# Designing a nanobody against a DUF4258 domain-containing protein

Target, a bacterial DUF4258 domain-containing protein: MHQRKISADEIKEVLTEGEIIEEYPGDRPFQTRLLLGYTKKGRSLHTVVAVGPEAPMLWVITVYEPDPKEWEEGLKKRRKEQ

Starting nanobody (the binder), numbered sequentially: QVQLVESGGGLVQAGGSLRLSCTASGRTLSNFAVAWFRQAPGKEREFLATVFVSIGLIYYMDSVKGRFTISRDKGKNTVYLQMDSLKPEDTAVYYCTARDVRGGPEYYWGQGTQVTVSS

The two are predicted to dock like this:
Amino acid sequence: MHQRKISADEIKEVLTEGEIIEEYPGDRPFQTRLLLGYTKKGRSLHTVVAVGPEAPMLWVITVYEPDPKEWEEGLKKRRKEQ
Amino acid sequence: QVQLVESGGGLVQAGGSLRLSCTASGRTLSNFAVAWFRQAPGKEREFLATVFVSIGLIYYMDSVKGRFTISRDKGKNTVYLQMDSLKPEDTAVYYCTARDVRGGPEYYWGQGTQVTVSS
Repeated sequence: MHQRKISADEIKEVLTEGEIIEEYPGDRPFQTRLLLGYTKKGRSLHTVVAVGPEAPMLWVITVYEPDPKEWEEGLKKRRKEQ
Repeated sequence: QVQLVESGGGLVQAGGSLRLSCTASGRTLSNFAVAWFRQAPGKEREFLATVFVSIGLIYYMDSVKGRFTISRDKGKNTVYLQMDSLKPEDTAVYYCTARDVRGGPEYYWGQGTQVTVSS
């Protein structure tokens, strides 16, 4: 499998313009969130961020192109397993 | 499926040290958040420390900061808790837990390992 590299600029685009599609407020001490965003060239990315417990600190934990076999059209909802 | 197994517990004198291990099988921990908890008899389960394995982001509760150190060995699919300067109040069953940060809300738990600190 060949996967294209994801640049810092592309990650910034998702952080700036992306949509939160899943939240896990029960995670402690860092709440994690899953973001969906599109780069300026239309590339679809998922980014997992951790939100710090006190200061408004945000950490990028992982970034990836979502697999359409695992996500419904629109890339916001997980497909049911068969 | 991920199975977690804790080991390294035992009896130790106050001021001593132990290293706990949390070894995973089934899947690698590379996209997991792994945490350590403990529960003493008659007390609620207490969160101690966490690591996001992918980037090494670590947090410690004040009660253990400076005495406990969390680390990871990706090659052995293991997260460690080094416990130094142990006190009798550290006596508890210690548990590791893990959640795939790319996955849904499922948390995996180990069976726990007993740590007893004598004065």

All structures and outcomes here are computed rather than measured, and real binding may differ.

## Step 1: S54L and P105G

With S54L in CDR2 and P105G in CDR3, the binder scores about level with the starting design, which is retained. Binder S54 hydrogen bonds to the backbone of target I61, whereas leucine rests against target T62. Glycine gives up proline's contact with target Y24, while binder V101 gains one with target I61. These gains and losses may offset each other.

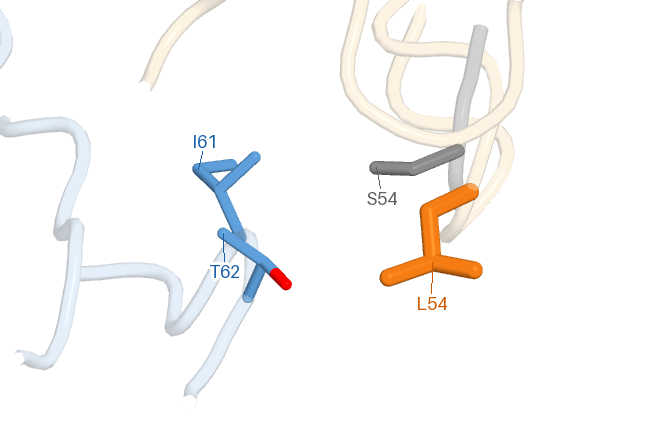
S54L near target I61 and T62, with the old side chain gray, the new one orange and target residues blue. Each close-up shows one of several predicted models, with close polar atoms joined by dashes; the discussion ignores those that don't recur across predictions.

## Step 2: S54N and R99I

Combining S54N with R99I in CDR3 scores far below the starting design. Binder R99 forms a salt bridge with target D27 and a hydrogen bond with target T32, and isoleucine's side chain can make neither. No reliable binding geometry emerges, so asparagine's role is unclear.

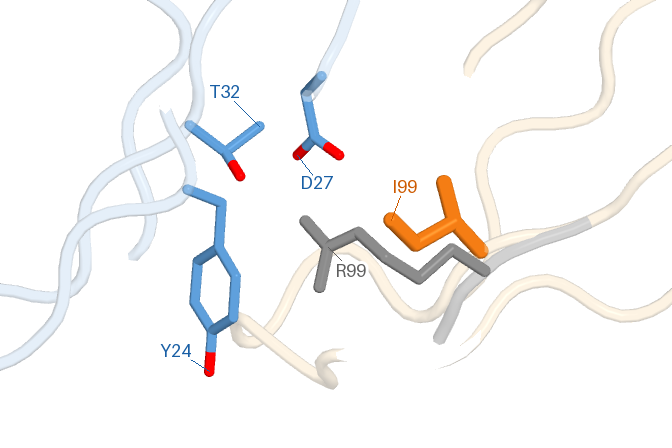
R99I overlaid on the earlier pose, with target Y24, D27 and T32.

## Step 3: R99S

R99S alone is predicted to bind far more weakly, and the model cannot place the binder with confidence. Serine is polar but short and uncharged, so it probably cannot replace arginine's reach toward target D27 and T32.

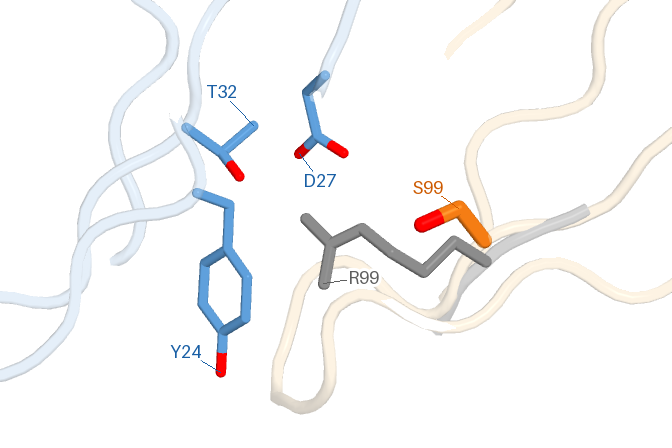
R99S overlaid on the earlier pose, with target Y24, D27 and T32.

## Step 4: I55D

The calculation strongly disfavors I55D in CDR2. Binder I55 lies against I61 on a target strand, whereas the variant has no dependable pose. Burying aspartate's charge against this hydrophobic side chain would likely be costly.

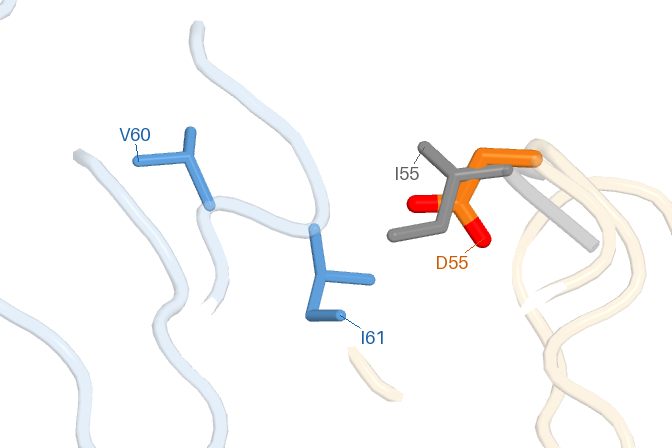
I55D overlaid on the earlier pose, with target V60 and I61.

## Step 5: T50Y, Y59V and Y107R

Together, T50Y and Y59V in CDR2 and Y107R in CDR3 are predicted to destabilize the complex greatly. Binder T50 and Y59 cover target P29 and F30, with Y59 also reaching P53, while binder Y107 hydrogen bonds to target D27. Crowding at 50, lost surface at 59 or altered bonding at 107 could each contribute, but the new pose is too uncertain to tell.

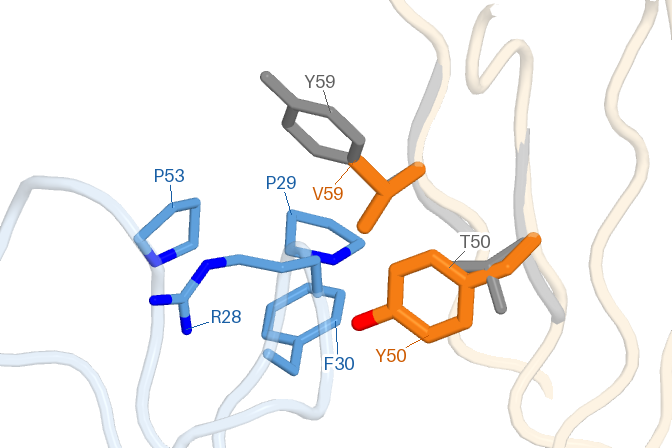
T50Y and Y59V overlaid on the earlier pose, with target R28, P29, F30 and P53.

## Step 6: S54V, Y59V and G103Y

The set S54V, Y59V and G103Y scores below the starting design. Valine lacks both the hydroxyl that binder S54 offers target I61 and the ring that binder Y59 lays against target P29, F30 and P53. Tyrosine adds bulk where CDR3's G103 only grazes target R78. The placement is unreliable, and no single change can be blamed.

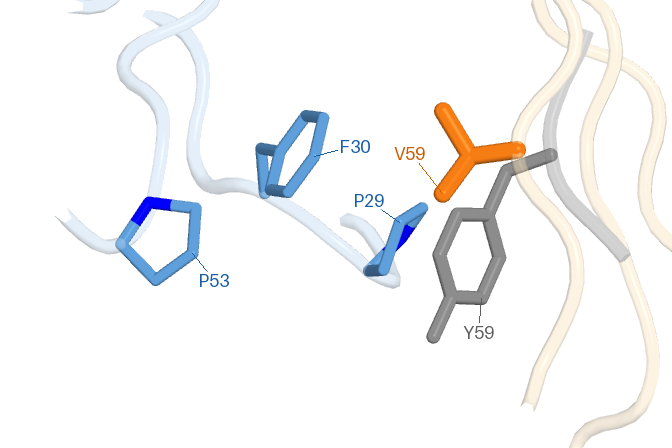
Y59V with target P29, F30 and P53.

## Step 7: L57M and G103S

Pairing L57M in CDR2 with G103S is predicted to weaken binding, and leaves the pose unresolved. Binder L57 sits against target F30 and W59. Methionine may fit these rings less snugly, or serine may restrict the binder's loop near target R78.

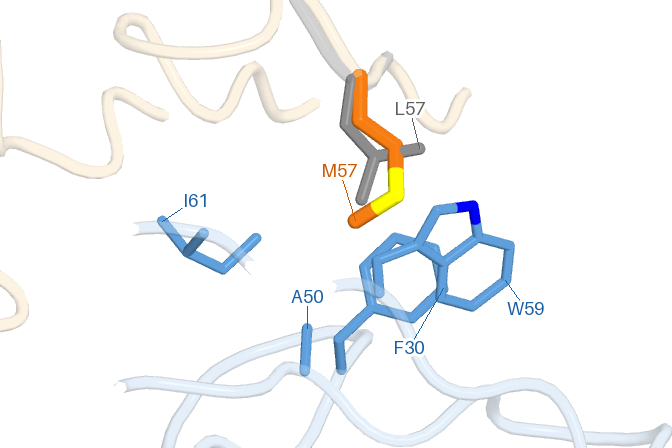
L57M with target F30, A50, W59 and I61.

## Step 8: R99I

On its own, R99I scores far below the starting design, with no convincing pose. This change is therefore enough to account for the loss in step 2. Since polar serine and hydrophobic isoleucine both fare badly, arginine's long, charged link to target D27 appears to be what matters.

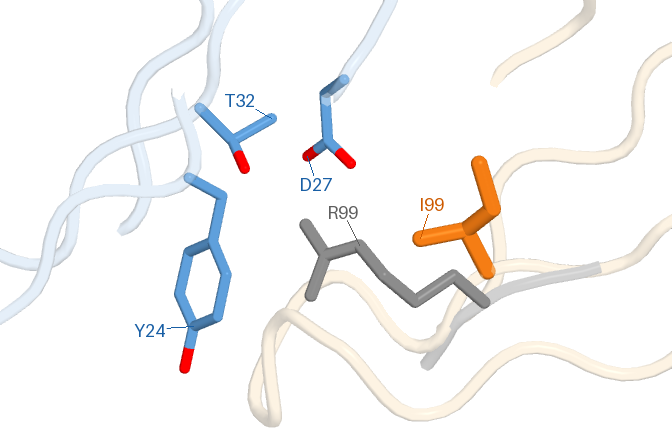
R99I overlaid on the earlier pose, with target Y24, D27 and T32.

## Step 9: I55F, R99M and G103N

I55F, R99M and G103N are together heavily disfavored by the calculation. Methionine is long but cannot form a salt bridge with target D27, which fits the earlier results at binder position 99. Without a trustworthy pose, the larger side chains near target I61 and R78 cannot be judged.

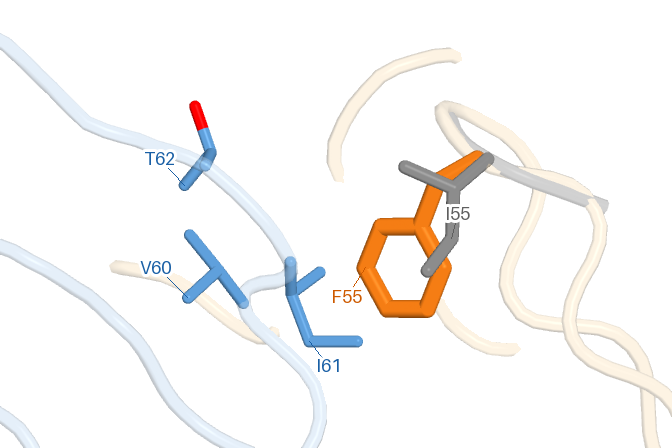
I55F overlaid on the earlier pose, with target V60, I61 and T62.

## Step 10: L57I, R99D and R102Y

The binder carrying L57I, R99D and R102Y is predicted to bind much more weakly, and its position is uncertain. Aspartate at 99 would put a negative charge near target D27, a plausible source of repulsion. That obscures any effect of reshaping binder L57 against target F30 and W59, or of replacing CDR3's R102 against target T62 and Y64.

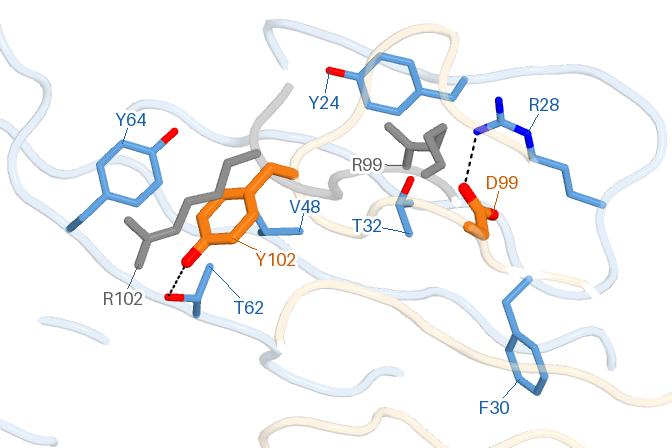
R102Y and R99D with target Y24, R28, F30, T32, V48, T62 and Y64.

## Step 11: S54P

S54P is predicted to stabilize the complex and becomes the best design so far. Proline trades serine's hydrogen bond to the target I61 backbone for nonpolar contact with that residue, and may stiffen CDR2. Binder F47 and T50 now engage target R28, and binder V101 reaches I61, although binder T50 and F52 lose contact with target F30, and F52 with A50. The benefit may come from this wider adjustment.

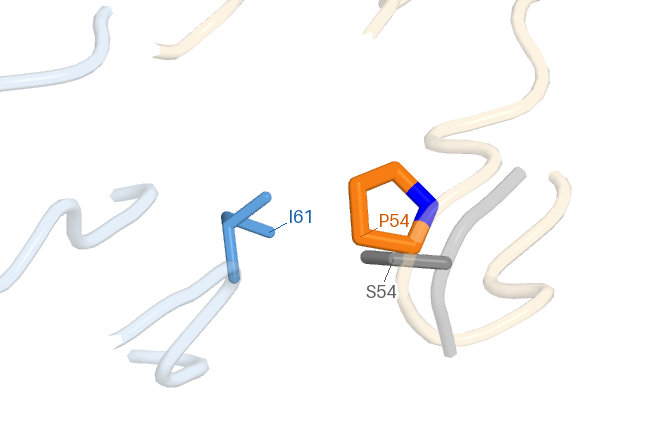
S54P with target I61.

## Step 12: Y59W and G104R

Adding Y59W and G104R scores above the S54P design, and both changes are carried forward. Tryptophan covers target P29 and F30, as tyrosine did. In CDR3, G104 only skimmed the target, but arginine lies along target R78, hydrogen bonds to the R79 backbone and forms a salt bridge with E81. These new contacts suggest that arginine drives the gain, though the changes are not tested separately.

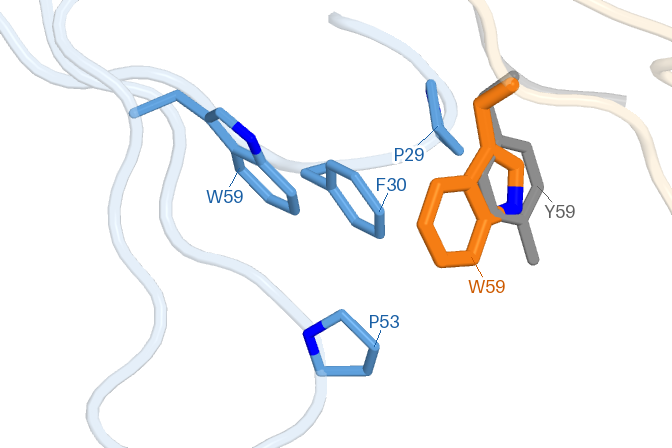
Binder Y59W with target P29, F30, P53 and W59.

## Step 13: R102Y and R104G

With R102Y and R104G, the binder scores far below the best design so far. It adopts a different pose, with binder Y102 against target K12. Lost are binder R102's contacts with target T62, Y64 and R78, and binder R104's hold on target R78, R79 and E81. Removing both arginines may leave CDR3 too loosely anchored.

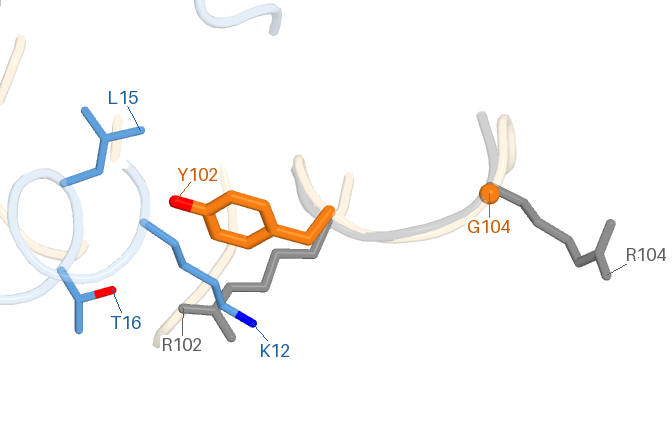
R102Y and R104G, with the old binder overlaid on the new pose, near target K12, L15 and T16.

## Step 14: A33Y, P54S and W59Y

The calculation favors A33Y in CDR1 combined with the reversions P54S and W59Y, giving a new best design so far. Binder A33 had no consistent contact, whereas tyrosine lies against target D27 and R28 and hydrogen bonds to the R28 backbone. Binder S54 recovers its bond to target I61, Y59 regains target P53, and F52 returns to target F30 and A50. Tyrosine 33 plausibly fills unused space, but the credit belongs to the combination.

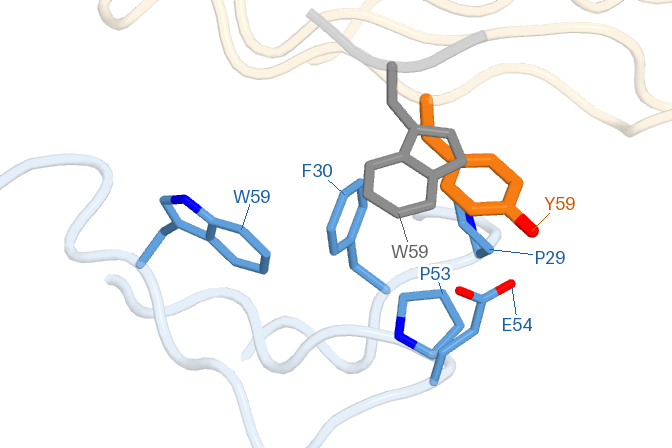
Binder W59Y with target P29, F30, P53, E54 and W59.

## Step 15: R102Y

R102Y alone scores about the same as the best design so far and is not kept. Like arginine, tyrosine hydrogen bonds to target T62 and rests against Y64, while its backbone still bonds to target R78. Charge at binder position 102 thus seems dispensable here. This points toward R104G as a cause of the loss in step 13, although the surrounding sequence differs.

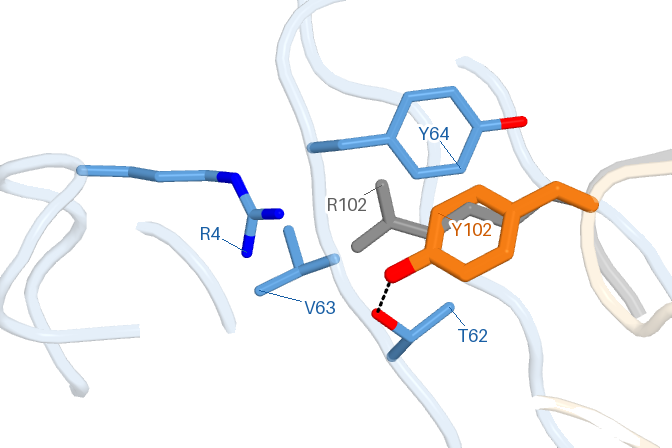
R102Y with target R4, T62, V63 and Y64.

## Step 16: L57F and Y107W

The pair L57F and Y107W is predicted to bind far more weakly than the best design so far. Phenylalanine keeps leucine's contact with target W59 but loses F30. Tryptophan still touches target G26 and D27, but lacks tyrosine's hydrogen bonds to them. Binder F52 also loses target D27, F30 and A50, and binder E106 approaches the similarly charged target E81. Either larger ring could be disturbing the fit.

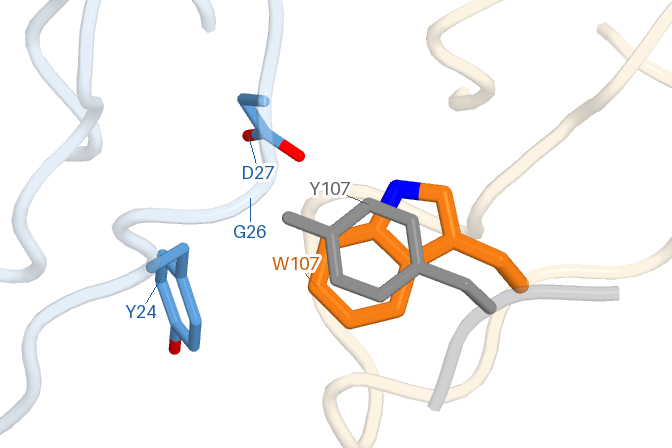
Y107W with target Y24, G26 and D27.

## What the predictions favor

The best design comes from step 14. It differs from the start only by A33Y and G104R, scores far above it, and has a confidently modelled interface.

Final nanobody: QVQLVESGGGLVQAGGSLRLSCTASGRTLSNFYVAWFRQAPGKEREFLATVFVSIGLIYYMDSVKGRFTISRDKGKNTVYLQMDSLKPEDTAVYYCTARDVRGRPEYYWGQGTQVTVSS

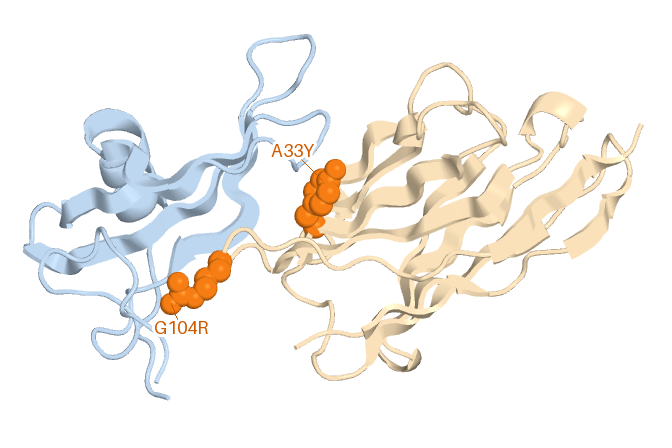
The final complex, with the target pale blue, the binder pale orange and side chains that differ from the start as orange spheres.

The predictions favor a binder that meets target D27 with arginine at 99, flanked by tyrosines at 33 and 107 that hydrogen bond to the target's G26–R28 loop. Target P29, F30, W59 and I61 call for hydrophobic cover, supplied by binder F47, F52, I55, L57, Y59 and V101. Binder position 54 accepts serine or proline beside target I61. In CDR3, arginine at 104 suits target R78–E81, while arginine or tyrosine at 102 suits target T62 and Y64.

The clearest changes to avoid are replacing binder R99 and putting a negative charge at 55. Shrinking binder Y59, removing R104, and enlarging L57 and Y107 are also disfavored, though only in combinations that leave their individual costs uncertain.